Q: What is the target, and what is the starting binder?

A: The target is PqqD, coenzyme PQQ synthesis protein D, from Actinomycetes; the sequence may be one domain of it. PqqD proteins take part in making the redox cofactor PQQ. The binder is a 93-residue minibinder.

Target sequence: MTFALSPDVSITDVGDGMVLLDERGGRYFQLNETGALVLRRVLAGVAVDAVVAELRDRHPDAAGRVADDVSGIIDSLCAAEVVVR
Starting binder sequence: MSIIEEIIEESKELKKAFKDTEYIIKDNPLFAIIETDKGLSKKQRKKMKKFLKRLKILKAYKKLKKELDEEVDEEVEEIIEIVEKAIEEVLEQ

The predicted pose of the binder on its target:
């Protein structure tokens, strides 16, 4: 599955996270470090299963929730039309 | 007025422009998405876009200097710090 950033959305790294600004809809989003990692990886073409594996290694205490949390952030960004599949 | 003093004043104006903005927070143990409740006004977008563009250019410059094994001016580092803090503080109300 391939993900791309919507044409009118810009990404800016801010601190350890990122800001997304949608010029068309005027929407503004800020992602923390973990959310930014997910978005960077999927936009770079990394398979979602590989992103989940990476986050499980980084957060062993939350490993059981990682797959659902990753799907949730991707679904939220797609629903907001910031990311297209 | 120095460039740093100008950026500090612009940071105050950015915070004022976002003062009454409401946010929706979607979080869990691993991540948070903070989204404005309503779309930004044209003025808010213009001000934030200026800060984001400045930050992007400065970070690209810093990355280039690092690749060339050159030091980054302390003033550039300070500007990056001020700009990032201003952007992050917009959400802290």
């Amino acid at each position: 599955m391939t993900f791309a950033l919507s044409p009118d959305v810009s990404i800016t790294d801010v601190g350890d996270g990122m800001v997304l600004l949608d010029e068309r809809g005027g929407r503004y989003f800020q992602l923390n470090e973990t959310g930014a990692l997910v978005l960077r990886r999927v936009l770079a073409g990394v398979a979602v299963d590989a992103v989940v594996a990476e986050l499980r290694d980084r957060h062993p205490d939350a490993a059981g929730r990682v797959a659902d949390d990753v799907s949730g952030i991707i679904d939220s960004l797609c629903a907001a039309e910031v990311v297209v599949r | 007025m120095s460039i740093i003093e100008e950026i500090i004043e612009e940071s105050k104006e950015l915070k004022k422009a976002f003062k009454d903005t409401e946010y929706i927070i979607k979080d869990n143990p691993l991540f948070a998405i903070i989204e404005t409740d309503k779309g930004l006004s044209k003025k808010q977008r213009k001000k934030m876009k200026k800060f984001l563009k400045r930050l992007k250019i400065l970070k690209a410059y810093k990355k280039l200097k690092k690749e060339l094994d050159e030091e980054v001016d302390e003033e550039v580092e300070e500007i990056i710090e001020i700009v990032e803090k201003a952007i992050e503080e917009v959400l802290e109300q």

Structures and outcomes here are computed, not measured: each replacement is judged by how a structure prediction model rates the interface.

Q: Where does the binder sit?

A: Binder residues 32 to 36 form a strand that pairs with target residues Tyr28 to Asn32. Beside it, the binder's 28–31 loop meets the target's helical face, including Arg65, Asp69 and Ile73. Binder helices 2 and 3 cover target Thr12, Val14 and Leu21, with charged Glu23 at the edge.

Q: The first candidate is L91V. Binder Leu91, near the C-terminus, packs on target Gln30. What does the shorter side chain do?

A: Predicted affinity increases, and L91V joins the working design. Val91 still packs on Gln30, so that contact doesn't explain the gain. Binder Arg45 also picks up a hydrogen bond to the backbone of target Arg24.

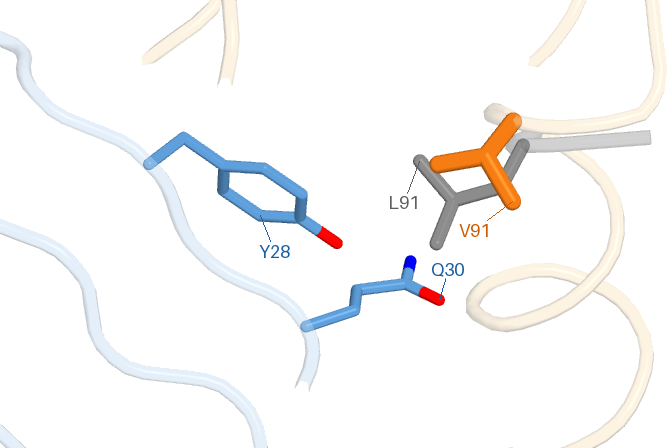
L91V beside target Tyr28 and Gln30, with the old side chain gray, the new one orange and the target's residues blue. These views use one predicted model apiece and draw its polar contacts as dashes; only those that persist from model to model count as bonds in the text.

Q: Next, F31I, R45P and E88F together. Binder Phe31 fills a pocket lined by target Thr34, Val38, Asp69 and Ile73; Arg45 reaches Glu23 and the Arg24 backbone; Glu88 lies against Val14.

A: The trio is strongly disfavored by the calculation, and the working design stays as it was. The model no longer places the binder reliably, so there are no new contacts to read. Proline can disrupt a helix, which may matter at 45, but the three effects can't be separated.

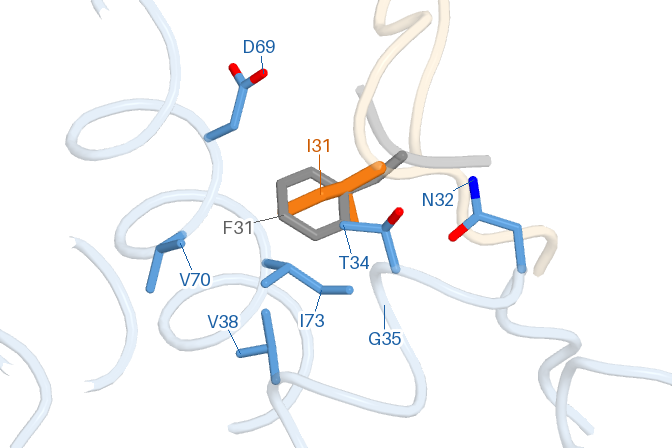
F31I near target Asn32, Thr34, Gly35, Val38, Asp69, Val70 and Ile73.

Q: What about I87P? Binder Ile87, in helix 3, packs on target Val14, and its backbone hydrogen-bonds to Gln30.

A: This candidate is far less likely to bind, by the model, and is dropped. Its docked position is too uncertain to interpret. Proline has no backbone NH to donate and fits poorly within a helix, a likely reason for the loss.

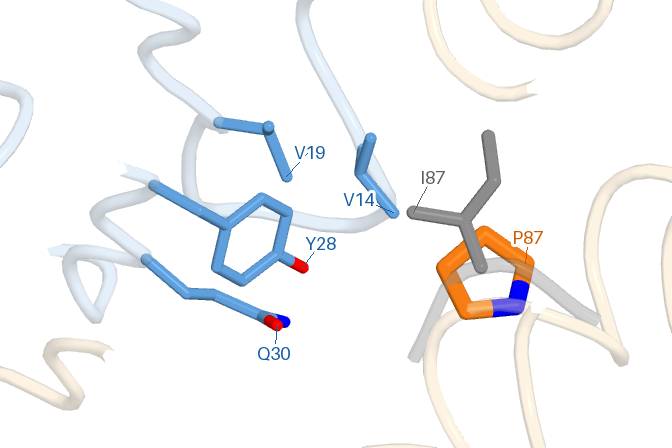
I87P near target Val14, Val19, Tyr28 and Gln30.

Q: L52F enlarges a helix 2 residue. Binder Leu52 packs on target Thr12, Val19 and Leu21. Does a bigger ring help?

A: Predicted affinity is about level, so Leu52 remains. Phe52 touches more of the target, adding Ser10, Ile11 and Leu20, while binder Leu30 loses its backbone hydrogen bond to Asn32. Those changes may offset one another.

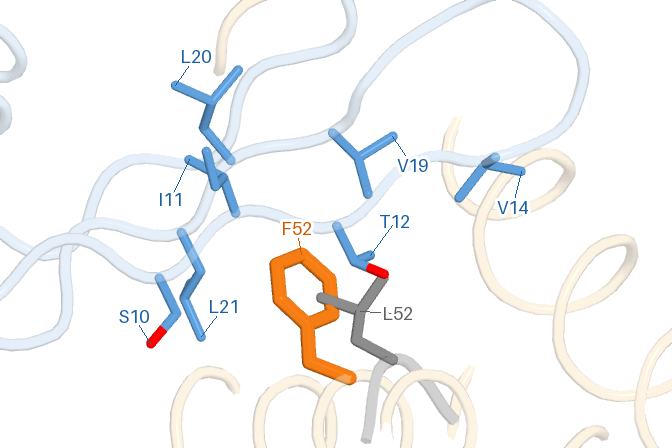
L52F against target Ser10, Ile11, Thr12, Val14, Val19, Leu20 and Leu21.

Q: The next candidate combines L30K, E35G and I87V. Binder Leu30 packs on target Thr34, His59 and Ala62; Glu35 lies over Phe29; Ile87 packs on Val14.

A: Together they are predicted to impair binding severely, and none is kept. Lys30 sits near Arg65, also positive, and Gly35 has almost no contact left with Phe29. Val87 still reaches Val14 but loses the backbone bond to Gln30. Charge repulsion at 30 is a plausible contributor, not an isolated cause.

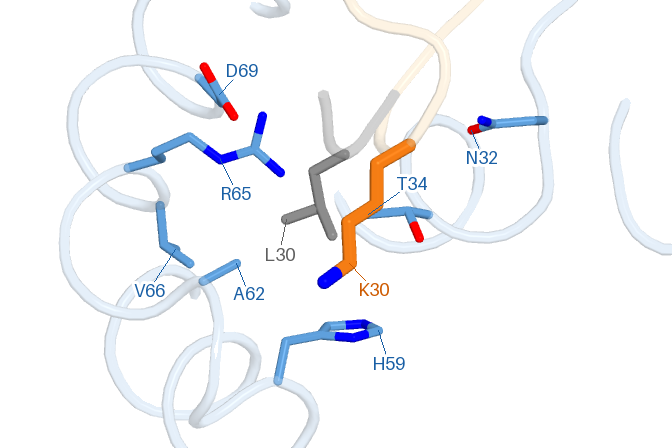
L30K near target Asn32, Thr34, His59, Ala62, Arg65, Val66 and Asp69.

Q: P29D puts an acid in the binder loop, where Pro29 packs on target Arg65. How does that fare?

A: It is favored by the calculation and enters the working design. Asp29 forms a salt bridge with Arg65, and neighboring binder Asn28 gains a hydrogen bond to Asp69. Opposite charges offer a simple explanation.

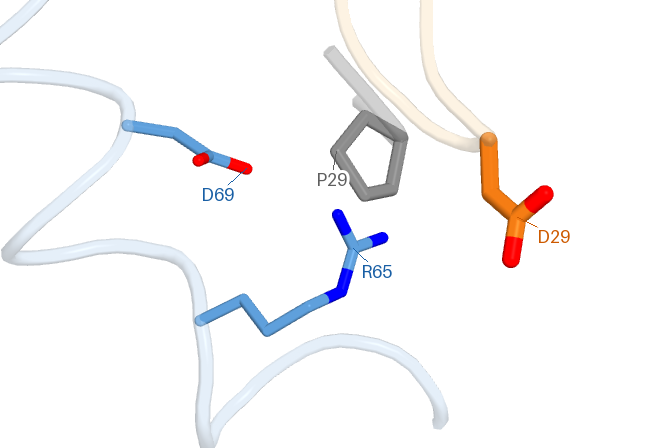
P29D near target Arg65 and Asp69.

Q: Now L30M, L52Q and L55Y at once. Binder Leu30 packs on target Thr34 and His59, Leu52 on Thr12, Val19 and Leu21, and Leu55 on Val14.

A: The model predicts a large drop in affinity, so all three leucines stay. Met30 keeps its backbone bonds and Tyr55 adds contact with Thr12, but Gln52 loses Leu21. Putting a polar side chain at 52 may hurt, though this combination can't prove it.

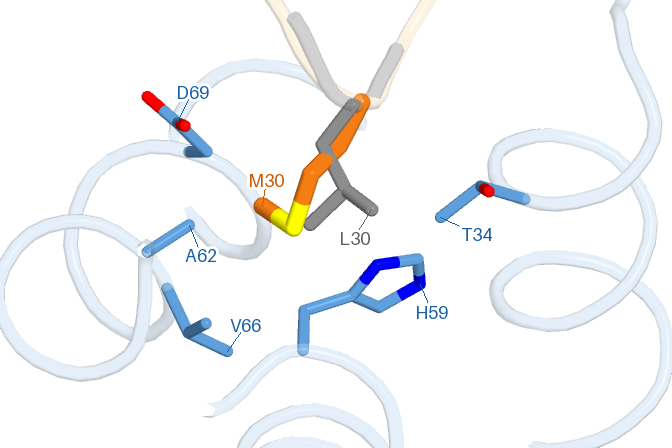
L30M near target Thr34, His59, Ala62, Val66 and Asp69.

Q: K49G removes a whole side chain from helix 2. Binder Lys49 packs on target Glu23. Is it needed?

A: The calculation sees essentially no change, and Lys49 is retained. Gly49 makes only slight contact with Leu21 and Glu23. The lysine's contact may simply contribute little here.

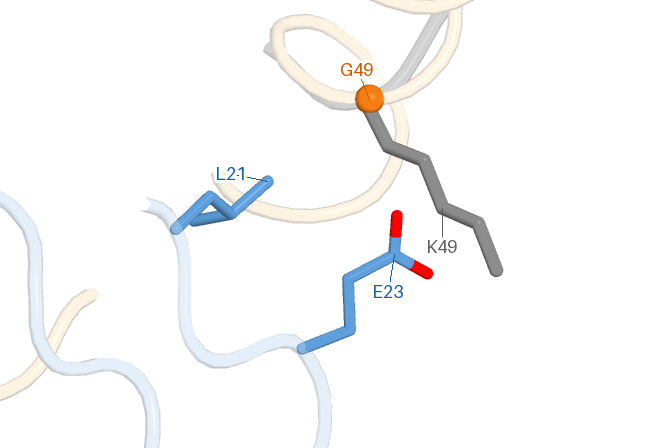
K49G near target Leu21 and Glu23.

Q: M48S trades a long, greasy side chain for a small, polar one. Binder Met48 packs on target Tyr28.

A: This is predicted to diminish binding greatly, and the working design keeps Met48. Ser48 still touches Tyr28, but offers much less nonpolar surface to the aromatic ring, which probably costs it.

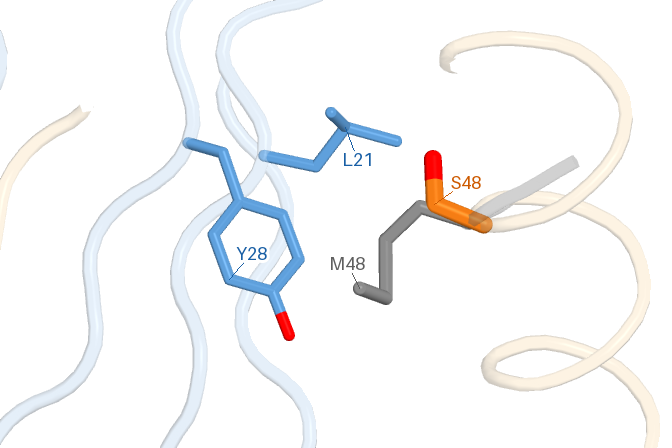
M48S near target Leu21 and Tyr28.

Q: The next candidate joins F31I, E35W and V91N. Binder Phe31 packs on target Thr34, Val38, Asp69 and Ile73; Glu35 forms a salt bridge with Arg27 and packs on Phe29; Val91 packs on Gln30.

A: The set is predicted to boost binding, and all three replacements are carried forward. Ile31 keeps Thr34, Asp69 and Ile73 but leaves Val38. Trp35 packs on Phe29 without the salt bridge, and Asn91 hydrogen-bonds to Gln30. Aromatic contact at 35 and polar pairing at 91 may both help, but the gain belongs to the set.

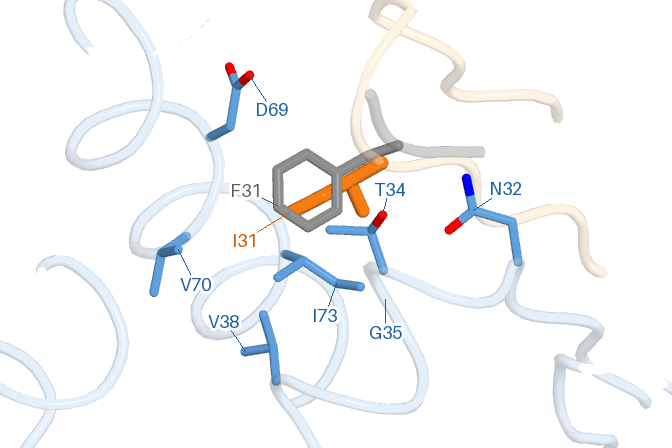
F31I near target Asn32, Thr34, Gly35, Val38, Asp69, Val70 and Ile73.

Q: L55Q tests a polar side chain in helix 2, where binder Leu55 packs on target Val14.

A: It is far less likely to bind, by the model, and is rejected. Gln55 still packs on Val14, while nearby binder Lys56 and Lys59 lose hydrogen bonds to the target's backbone. A polar group against a greasy valine is a likely drawback.

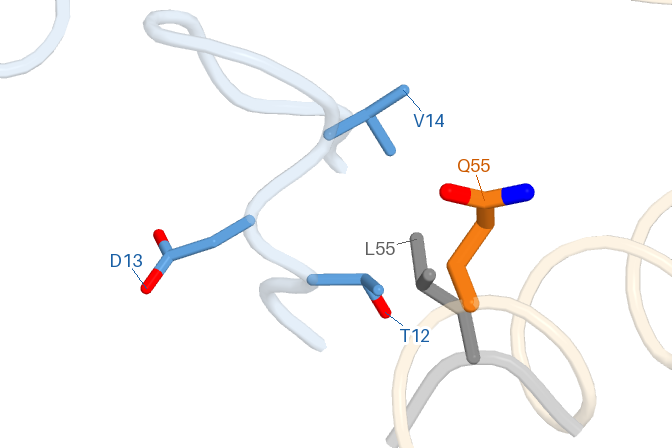
L55Q near target Thr12, Asp13 and Val14.

Q: N28Y brings a large aromatic into the binder loop. Asn28 hydrogen-bonds to target Asp69. Could extra surface pay off?

A: Predicted affinity decreases, and Asn28 stays. Tyr28 of the binder packs on Asp69, Gly72 and Ile73 and bonds to the Gly72 backbone, but gives up the hydrogen bond to Asp69. The added contacts don't explain the loss; the ring's bulk may strain the loop.

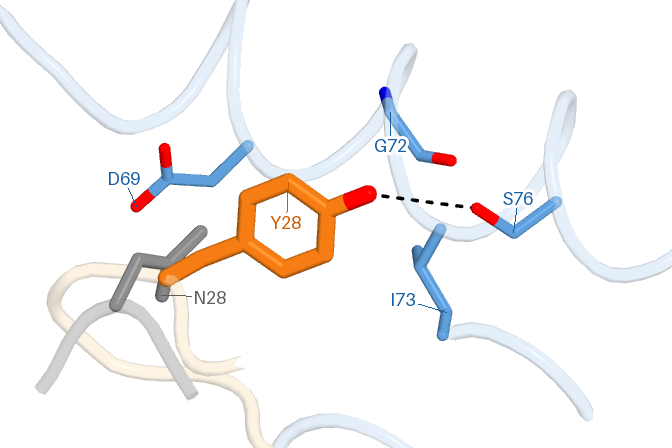
N28Y near target Asp69, Gly72, Ile73 and Ser76.

Q: Then L30K, A32S and L55M together. Binder Leu30 packs on target Thr34, His59 and Val66; Ala32 pairs backbone to backbone with Asn32; Leu55 packs on Val14.

A: The combination is heavily disfavored by the calculation, leaving the working design unchanged. No dependable placement emerges. A positive charge at 30, close to Arg65, is again a possible problem, but the blame can't be divided.

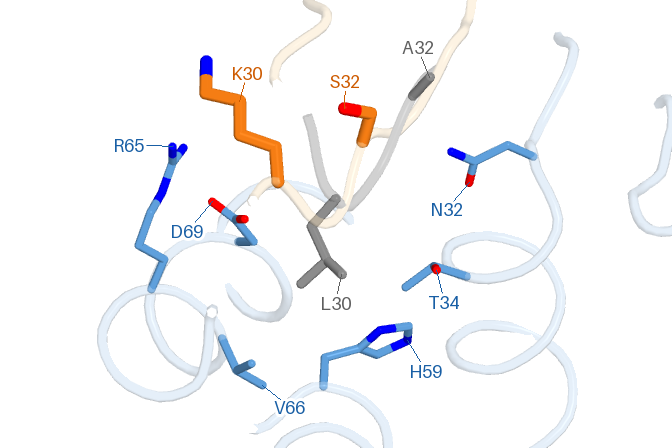
L30K and A32S near target Asn32, Thr34, His59, Arg65, Val66 and Asp69.

Q: L40T alters the residue just after the binder's pairing strand. Leu40 packs on target Gly26 and Tyr28 and shares a backbone bond with Gly26.

A: Binding is predicted to hold steady, and Leu40 remains. Thr40 keeps the backbone pairing and adds a side-chain hydrogen bond to Gly26's backbone. That bond may make up for the lost packing.

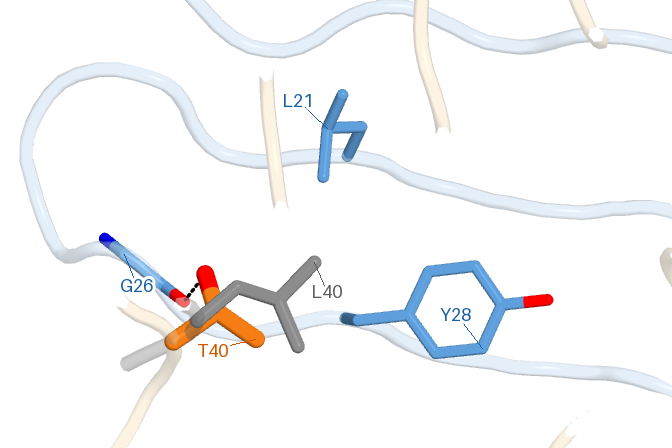
L40T near target Leu21, Gly26 and Tyr28.

Q: A32V adds bulk on the pairing strand, where binder Ala32 packs on target Asn32 and bonds to it through its backbone.

A: The model rates it on a par with the working design, which keeps Ala32. Val32 makes the same contacts, consistent with a position held mainly by its backbone.

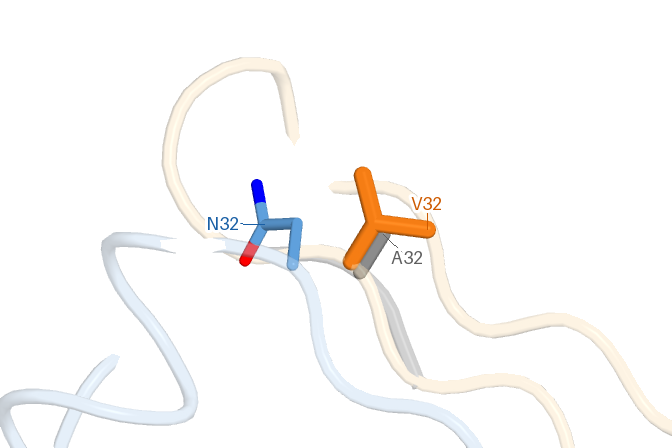
A32V near target Asn32.

Q: K26V, D29S and E84D come as one candidate. Binder Lys26 hydrogen-bonds to target Ser76, Asp29 now lies only loosely near Arg65, and Glu84 packs on Val14 and bonds to the Gly15 backbone.

A: Predicted affinity falls steeply, and nothing is adopted. The binder's position becomes unreliable in the model. All three changes shorten a side chain, and two remove a charge, but which one matters is unresolved.

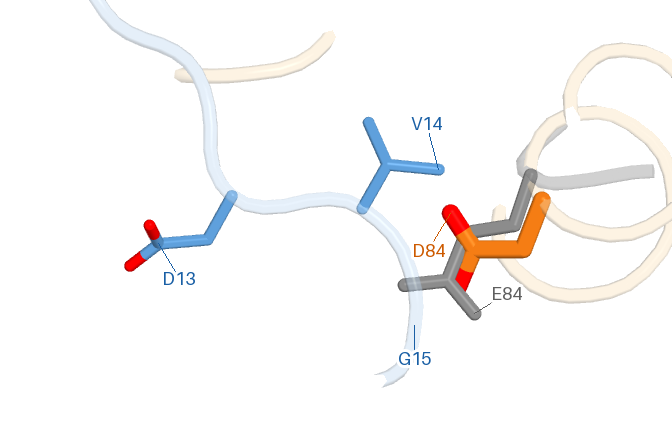
E84D near target Asp13, Val14 and Gly15.

Q: K26F tests that first position alone: binder Lys26, with its hydrogen bond to target Ser76, becomes a phenylalanine.

A: It is predicted to impair binding, so Lys26 stays. Phe26 loses the bond and only grazes Asp69. A greasy ring can't replace the lysine's polar contact, which probably accounts for the drop.

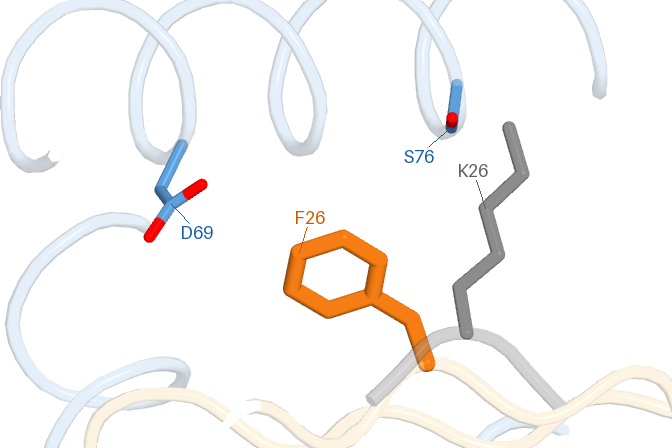
K26F near target Asp69 and Ser76.

Q: Last, L40V. Binder Leu40 still packs on target Gly26 and Tyr28. Is a shorter greasy side chain enough?

A: No: the calculation disfavors it, and Leu40 is kept. Val40 retains the backbone pairing with Gly26 but loses the side-chain packing. Unlike threonine, it has no hydroxyl to form a compensating hydrogen bond.

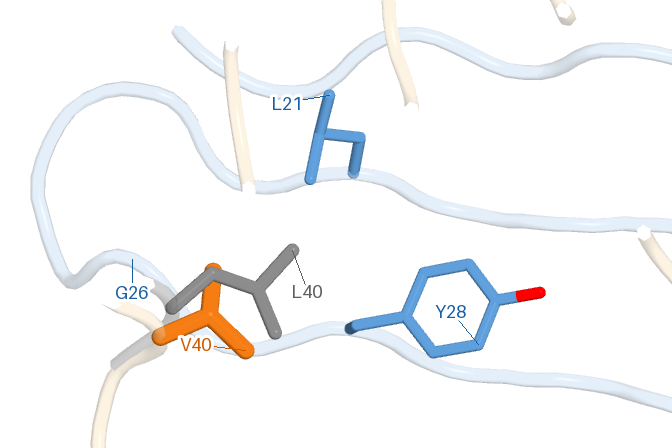
L40V near target Leu21, Gly26 and Tyr28.

Q: Which design finishes best?

A: The working design with P29D, F31I, E35W and, at position 91, leucine changed to valine and then asparagine. It is predicted to bind far better than the start.

Final binder sequence: MSIIEEIIEESKELKKAFKDTEYIIKDNDLIAIIWTDKGLSKKQRKKMKKFLKRLKILKAYKKLKKELDEEVDEEVEEIIEIVEKAIEEVNEQ

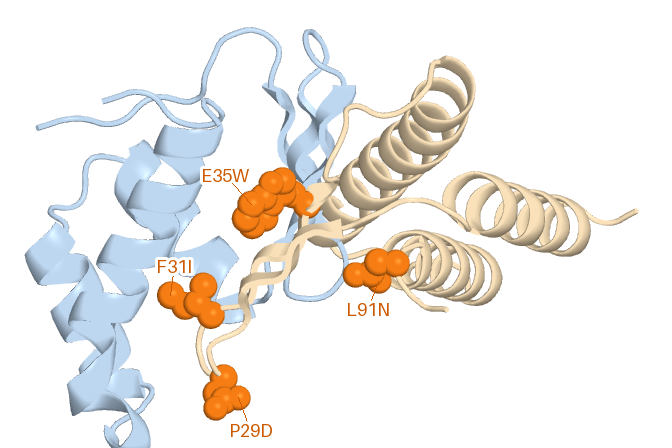
The whole final complex, with the target pale blue, the binder pale orange and the side chains that differ from the start shown as orange spheres.

Q: So what does this target want from a binder?

A: The predictions favor a strand that pairs with target Tyr28 to Asn32, flanked by greasy helix contacts. Binder Met48 and Leu55 should stay nonpolar against Tyr28 and Val14: serine and glutamine there each cost a lot alone. Leu52 tolerates phenylalanine. Position 87 suits an aliphatic residue, and proline is to be avoided.

At the helical face, Asn28 and Lys26 favor polar contacts with Asp69 and Ser76 over aromatic bulk. An acid at 29 suits Arg65, though that contact loosens in later models. Leucine is the safe choice at 30; lysine appears only in losing combinations, so its own cost is unproven.

Isoleucine at 31, tryptophan at 35 and asparagine at 91 work as a set, with their separate shares unknown. Position 40 needs either leucine's packing or threonine's hydrogen bond. Positions 32 and 49 are forgiving in the single replacements tried. More contact alone is no guarantee: phenylalanine at 52 and tyrosine at 28 both add contacts without improving the prediction.